The site on this archaeal ArnR1-like winged helix-turn-helix domain-containing protein posed a problem of mixed chemistry. Its helices exposed aromatic and aliphatic side chains, with polar and charged groups among and beside them. A binder had to cover the greasy surface while offering partners to any polar groups it took out of water.

Target sequence: MAEILEIAKSGTLKTQIMYKANLSFAQLNEYLKFMLKTKLLDKFYANGKEIYGSTKKGKDFLNRHSELTQLLKDPENSKNSVKIPPANLLK

Starting minibinder, 93 residues: SEAWFAFAVDLIQELIDEALDNPPTPETMAQNRKILRMIMAGGPTDKAGLRRFKREADKVFRKAERRVKGDPEKLAIVKAMKRLFLEVMPEFQ

Computed backbone of the complex, before any changes:
């Protein structure tokens, strides 16, 4: 899920999300539905094309995920544990 | 399975539209081939389902050819994308 938000930071096509995140057809459909419903992604139309972009909520999620990932990778500097839900527990 | 056909056709249409706006390179054609293979991998495995998908995709390509009729550069792009789709489709083997 974080990978999709990263790919879509600047607006991206469905086929590019599928390709870059190496998603199956079923996974692509499932992730897009969920992320649109939860407002992590928005859908726009530009030049008659559907463009997917990370929302403010999605970018905030991505930033928190990145901060927590760095804390977990450097335990000497990670004195305070921070709880986050795993990305795949969203329903 | 109606949702699969609609979504798969939508993805093929998106590839065509992108190729028309940004003429493909050998690198982007390889990317398009992989995307088409990924679409096919999620679809029907029976003969009837594959024939239906081919008919729906063929409608998309014919519509695109009519839309760019009179523009030889764009028509060549649509035909290249159609050839790529036919290479990925097992029914033509």
């Amino acid at each position: 899920m974080a990978e999709i938000l990263e790919i879509a930071k600047s607006g991206t096509l469905k086929t590019q999300i599928m390709y870059k995140a190496n998603l199956s057809f079923a996974q692509l459909n499932e992730y897009l539905k969920f992320m649109l419903k939860t407002k992590l992604l928005d859908k726009f139309y530009a030049n008659g094309k559907e463009i997917y972009g990370s929302t403010k909520k999605g970018k905030d999620f991505l930033n928190r995920h990145s901060e927590l990932t760095q804390l977990l990778k450097d335990p000497e500097n990670s004195k305070n544990s921070v709880k986050i839900p795993p990305a795949n527990l969203l329903k | 399975s109606e949702a699969w056909f609609a979504f798969a056709v939508d993805l093929i249409q998106e590839l065509i539209d992108e190729a028309l706006d940004n003429p493909p390179t050998p690198e982007t054609m390889a990317q398009n081939r992989k995307i088409l293979r990924m679409i096919m991998a999620g679809g029907p495995t029976d003969k009837a389902g594959l024939r239906r998908f081919k008919r729906e995709a063929d409608k998309v390509f014919r519509k695109a050819e009519r839309r760019v009729k009179g523009d030889p550069e764009k028509l060549a792009i649509v035909k290249a994308m159609k050839r790529l789709f036919l290479e990925v489709m097992p029914e033509f083997q």

The binder lay across the site with two helices. Helix 1 ran from target Phe25, past Lys14 and Thr15, to Lys49 on a strand, while helix 2 covered target Met18 and Tyr19. All structures and binding effects described here were computed, and none was measured. A script chose the edits and applied them to the best design so far, which I call the baseline.

## Design 1: Asp21Glu

Binder Asp21, on helix 1, formed a salt bridge with target Lys49. The Asp21Glu variant was predicted to bind less tightly than the baseline and was dropped. It could not be placed reliably on the target. Since the charge was unchanged, the extra methylene may have suited the bridge less well.

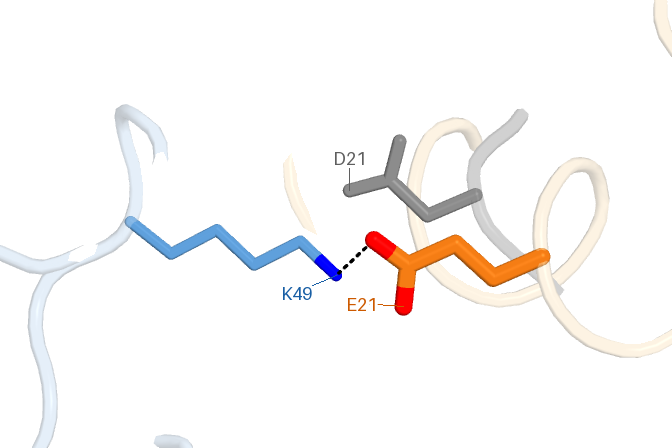
Binder edit Asp21Glu beside target Lys49, with the old side chain in gray, the new one in orange and the target in blue. Here and below, any dashes link polar atoms that lie close in one sampled model; the text counts only contacts that most of the models share.

## Design 2: Glu18Ser

One turn back, binder Glu18 rested against target Leu13 and also paired with Lys49. The prediction flagged Glu18Ser as probably looser than the baseline, so glutamate stayed. No trustworthy pose emerged, but a short, neutral serine would be expected to give up both the charge pair and much of the packing.

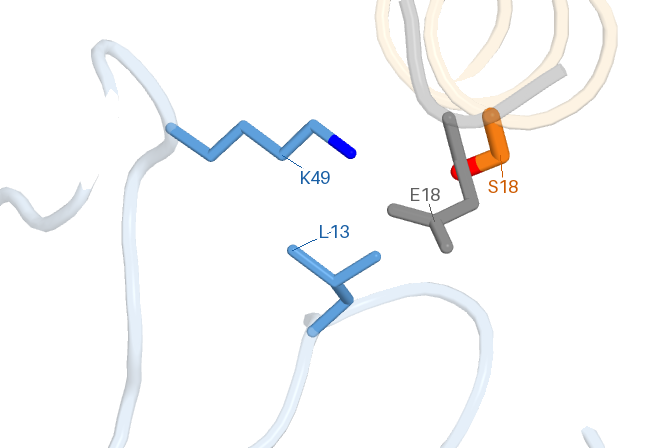
Glu18Ser with target Leu13 and Lys49.

## Design 3: Val9Pro

Binder Val9 sat in helix 1 without any lasting contact with the target. Under Val9Pro, predicted binding was better, and this design became the baseline. The proline made no steady contact either, so the contacts did not explain the gain. Proline usually disturbs a helix, and I would not generalize from this case.

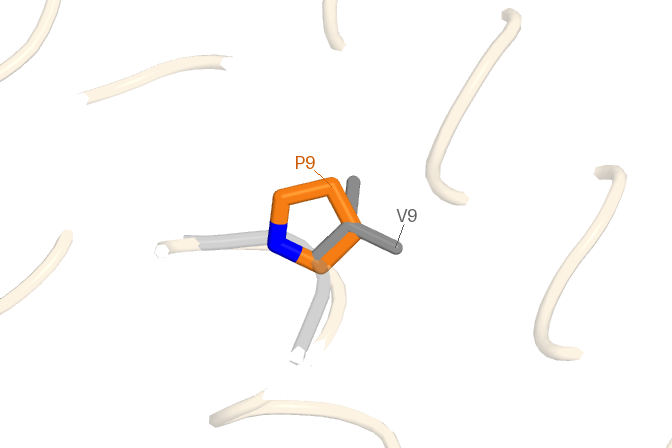
Val9Pro, with no target residue near enough to draw.

## Design 4: Thr45Ser

Binder Thr45 lay in a loop and did not engage the target. As modeled, Thr45Ser appeared to leave binding essentially unaffected, and it was not kept. Serine also stayed out of the interface, where losing a methyl group presumably mattered little.

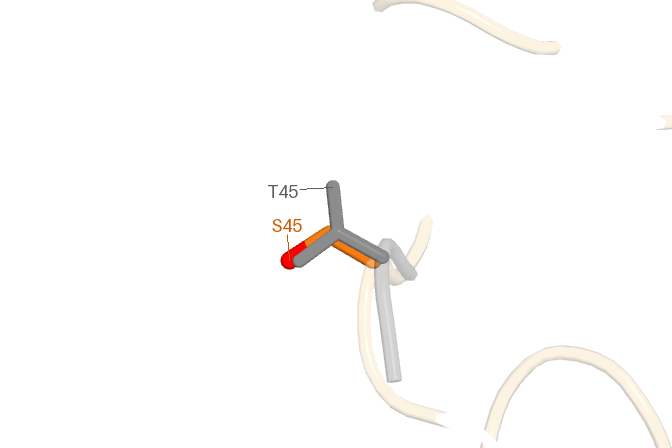
Thr45Ser, with no target residue within drawing range.

## Design 5: Leu15Pro and Glu18Tyr

In binder helix 1, Leu15 leaned on target Thr15, and Glu18 met target Leu13 and Lys49. The variant carrying Leu15Pro and Glu18Tyr was predicted to bind far less tightly and was discarded. Its placement was uncertain. Proline may have distorted the contact face, and tyrosine removed a charge facing the lysine, but the two effects could not be separated.

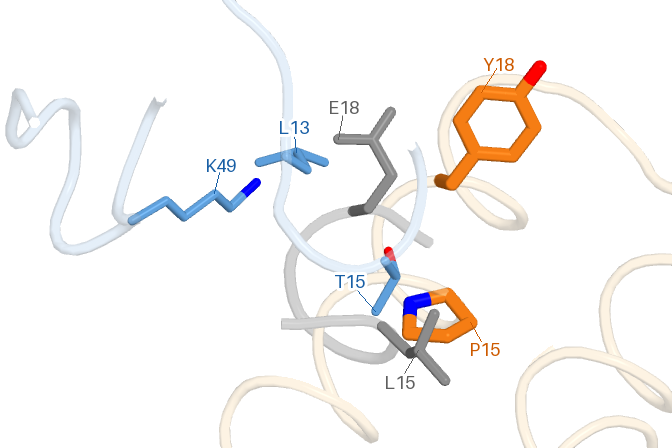
Leu15Pro and Glu18Tyr with target Leu13, Thr15 and Lys49.

## Design 6: Glu14Asp

Binder Glu14, in helix 1, nestled against target Leu13, Lys14 and Thr15, hydrogen bonding to the backbone of the latter two and to the Thr15 side chain. Glu14Asp was flagged in the computation as probably much looser, and the baseline stood. No dependable pose was found. Hydrogen bonds to a backbone demand precise geometry, so the same charge on a shorter arm probably fell short.

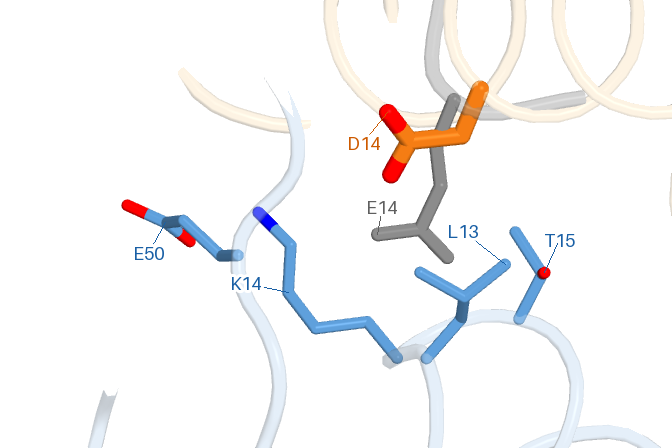
Glu14Asp with target Leu13, Lys14, Thr15 and Glu50.

## Design 7: Leu11Ser

Binder Leu11, midway along helix 1, pressed against target Lys14, Thr15, Phe25 and Leu28. Under Leu11Ser, computed binding was far better, and the edit joined Val9Pro in the baseline.

Serine only grazed target Lys14 and Thr15, but contacts shifted around it. Binder Phe7 now reached target Met18, and binder Gln31 gained a hydrogen bond to target Gln16, while binder Glu14 lost its packing and backbone hydrogen bond with target Lys14. I suspect the leucine had acted as a wedge, and that a smaller residue let both helices settle.

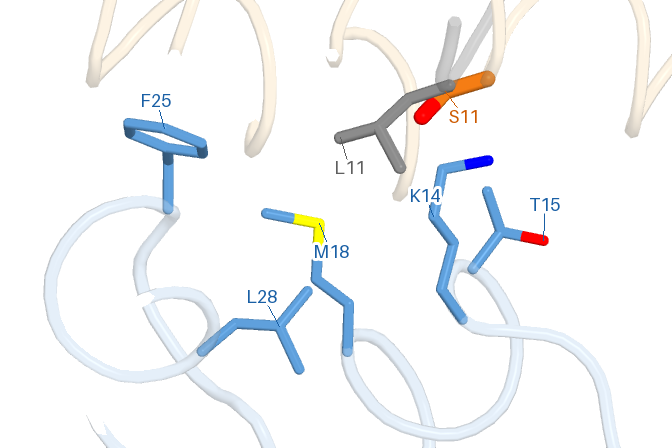
Leu11Ser with target Lys14, Thr15, Met18, Phe25 and Leu28.

## Design 8: Glu14Phe

Binder Glu14 now lay against target Leu13 and Thr15, formed a salt bridge with Lys14, and hydrogen bonded to the backbone and side chain of Thr15. In the model, Glu14Phe appeared to impair binding severely, and it was set aside. The variant had no well-defined position on the target. A phenyl ring can replace none of those polar bonds, which likely accounted for the loss.

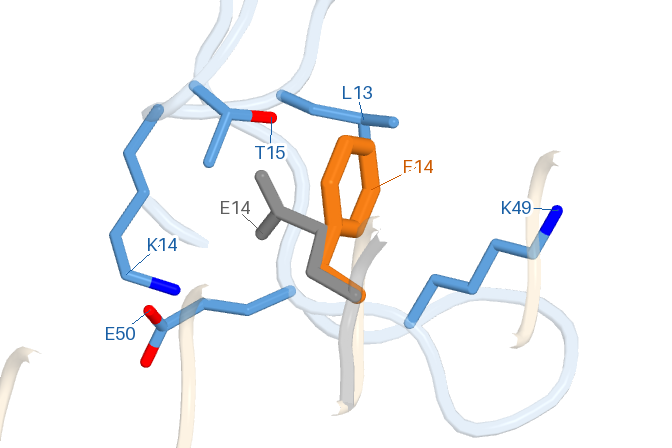
Glu14Phe laid onto the earlier design's pose, with target Leu13, Lys14, Thr15, Lys49 and Glu50.

## Design 9: Ala3Glu and Ser11Ala

Binder Ala3, early in helix 1, brushed target Phe25 and Asn29, much as binder Ser11 brushed target Lys14 and Thr15. The variant with Ala3Glu and Ser11Ala was predicted to bind about as tightly as the baseline, and neither edit was kept. Glu3 gained a hydrogen bond to target Asn29 and a salt bridge to target Lys33, while Ala11 kept serine's light contacts. Unless the edits offset each other, the serine hydroxyl was dispensable and the new bonds added little, perhaps because water competes well at an interface's edge.

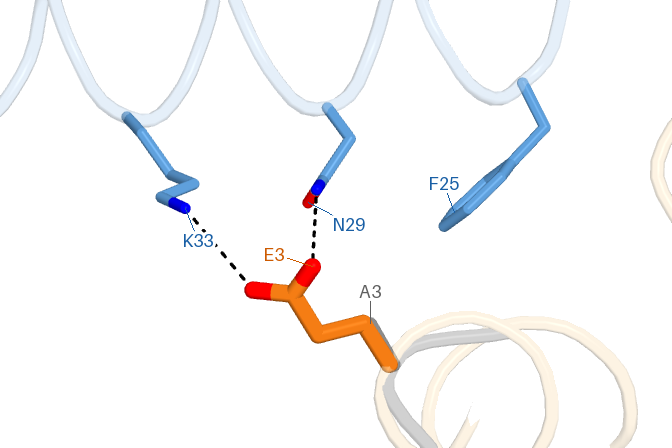
Ala3Glu with target Phe25, Asn29 and Lys33.

## Design 10: Asp17Gly and Pro90Ala

Binder Asp17, in helix 1, just reached target Lys49, and binder Pro90, in helix 4, had no stable target contact. The prediction marked Asp17Gly with Pro90Ala as probably tighter, and both entered the baseline. Neither new residue held a contact with the target, so the interface offered no explanation. Alanine may have steadied helix 4, but neither edit was tested alone.

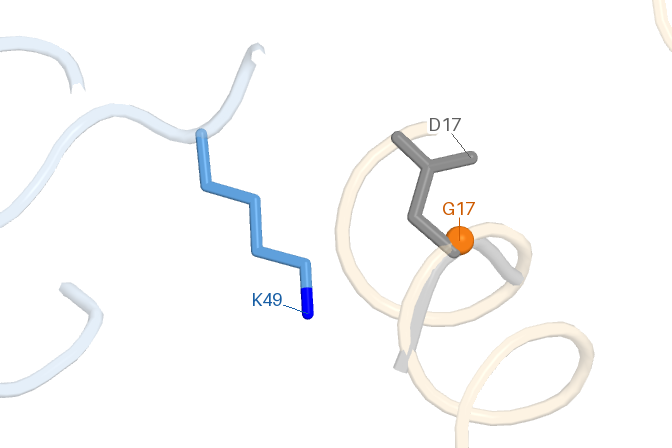
Asp17Gly with target Lys49.

## Design 11: Asp21Glu and Gln31Leu

Binder Asp21 still paired with target Lys49, while Gln31, on binder helix 2, hydrogen bonded to target Gln16 and lay against Tyr19. Under Asp21Glu and Gln31Leu, predicted binding was worse, and both were dropped. Glu21 kept the salt bridge, and Leu31 kept the tyrosine contact but lost the hydrogen bond. Asp21Glu had already been unfavorable alone, so the leucine's share was unclear.

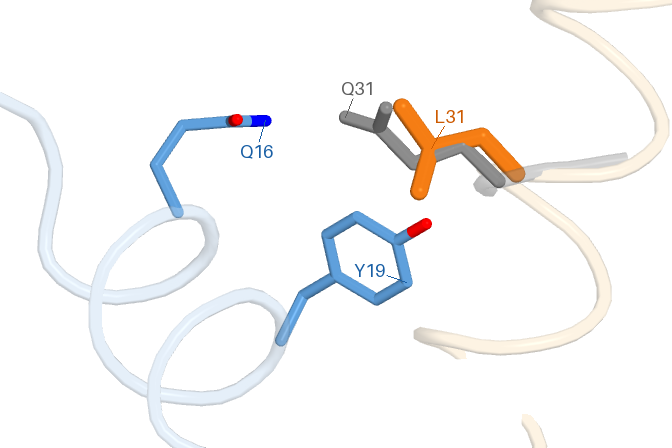
Gln31Leu with target Gln16 and Tyr19.

## Design 12: Glu14Ile

Binder Glu14 still touched target Leu13 and held its polar bonds to Lys14 and Thr15. The Glu14Ile variant was computed to bind much less tightly, leaving the baseline unchanged. There was no reliable pose to inspect. A branched hydrocarbon would presumably cover the target's polar groups without satisfying them.

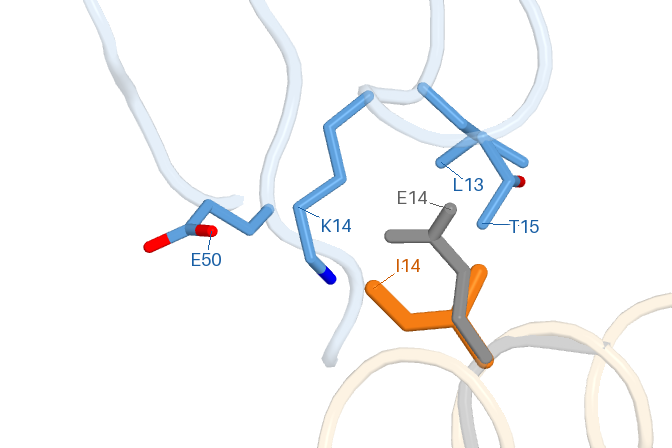
Glu14Ile laid onto the earlier design's pose, with target Leu13, Lys14, Thr15 and Glu50.

## Design 13: Gln31Tyr

Binder Gln31 combined a hydrogen bond to target Gln16 with packing against Tyr19. Modeling flagged Gln31Tyr as probably looser, and glutamine was retained. The new ring met target Tyr19 but made no bond to Gln16. That loss may have contributed, as may the difficulty of fitting a rigid ring where a flexible chain had been.

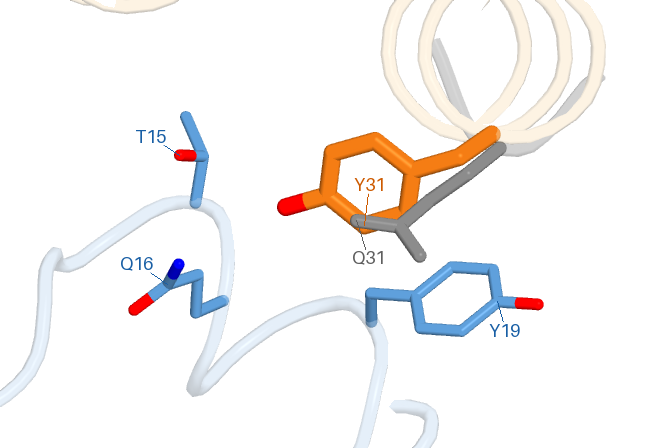
Gln31Tyr with target Thr15, Gln16 and Tyr19.

## Design 14: Lys34His

Binder Lys34, a turn further along helix 2, also rested on target Tyr19. As modeled, Lys34His appeared to make little difference to binding, and it was not adopted. Histidine preserved the contact, although binder Met38 lost its own with that tyrosine. The position seemed to supply mainly a packing surface, which either side chain could provide.

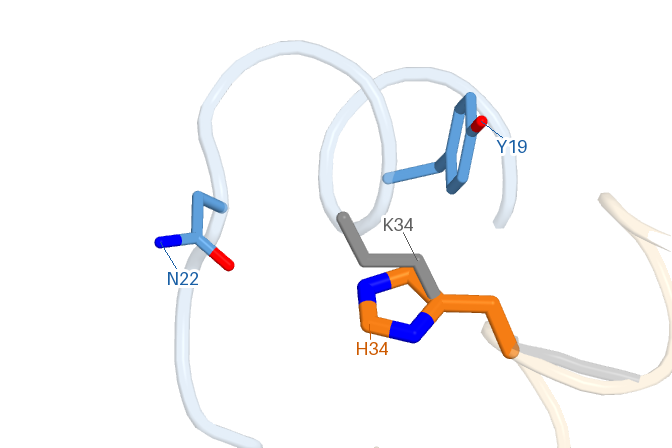
Lys34His with target Tyr19 and Asn22.

## Design 15: Glu14Tyr and Asp21Leu

On binder helix 1, Glu14 engaged target Leu13, Lys14 and Thr15, and Asp21 bridged to target Lys49. Under Glu14Tyr and Asp21Leu, predicted binding was far worse, and neither edit went forward. The complex could not be modeled with confidence. Both edits removed a carboxylate from a target lysine. The earlier replacements of Glu14 suggested that its loss could have sufficed, leaving the cost of Asp21Leu unknown.

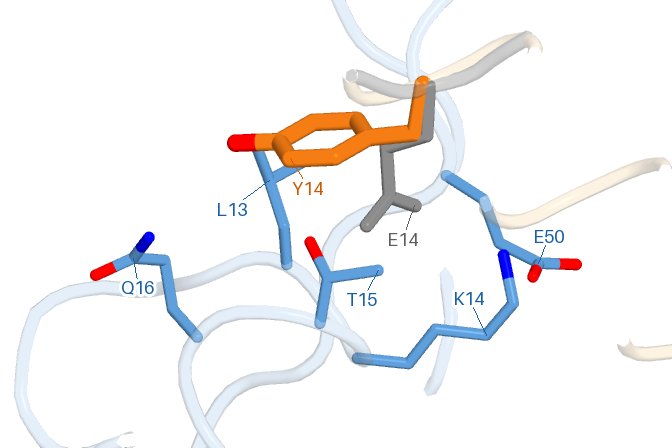
Glu14Tyr laid onto the earlier design's pose, with target Leu13, Lys14, Thr15, Gln16 and Glu50.

## Design 16: Ala3Leu and Gln31Met

Binder Ala3 lightly touched target Phe25 and Asn29, and binder Gln31 met target Gln16 and Tyr19. The variant with Ala3Leu and Gln31Met was expected to bind about as tightly as the baseline, which stayed in place. Leu3 made only the same glancing contacts, and Met31 kept the tyrosine packing without the hydrogen bond. That bond therefore seemed not to be essential. Flexible methionine may have mimicked glutamine's shape better than leucine or tyrosine did, though compensation by Leu3 could not be excluded.

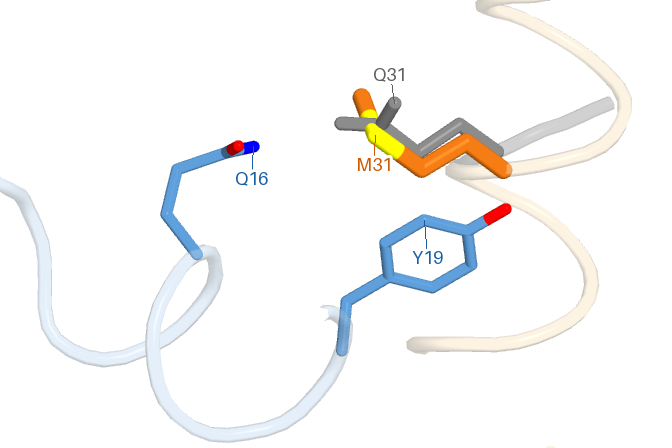
Gln31Met with target Gln16 and Tyr19.

## The final design

The best was design 10, which carried Val9Pro, Leu11Ser, Asp17Gly and Pro90Ala. It was predicted to bind far better than the start, and its interface was modeled with confidence.

Final sequence: SEAWFAFAPDSIQELIGEALDNPPTPETMAQNRKILRMIMAGGPTDKAGLRRFKREADKVFRKAERRVKGDPEKLAIVKAMKRLFLEVMAEFQ

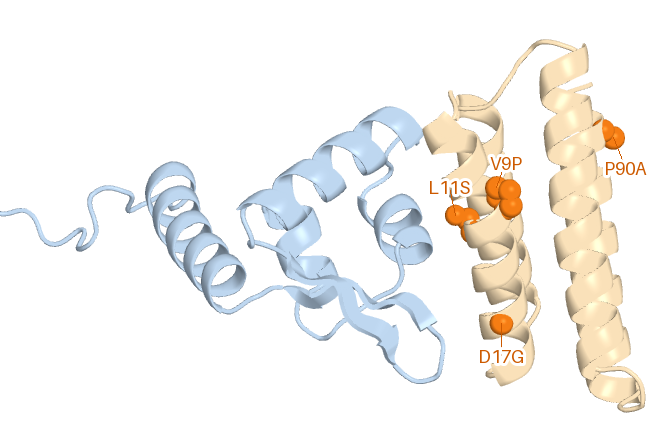
The whole final complex, with the target in pale blue, the binder in pale orange and the side chains that differ from the start as orange spheres.

## What the target wanted from a binder

Above all, the predictions favored glutamate at binder position 14, with the charge to pair with target Lys14 and the reach to hydrogen bond to Thr15. Every design that replaced it fared far worse, even with aspartate. They also favored binder Glu18 and Asp21 opposite target Lys49, and a small residue at position 11, where trading leucine for serine gave the largest predicted gain.

The hydrophobic contacts came largely from binder Trp4 and Phe7 around target Phe25, and from binder Ile35, Met38 and Ile39 around target Met18 and Tyr19. These were never edited, so their importance rested on the modeled structure alone. Beside target Tyr19, binder position 31 seemed to suit a flexible, unbranched glutamine or methionine, and position 34 accepted lysine or histidine.

The predictions argued against shortening or neutralizing Glu14, against leucine's bulk at position 11, against tyrosine at 31 and, less certainly, against proline at 15. Added polar bonds at position 3 brought no evident benefit.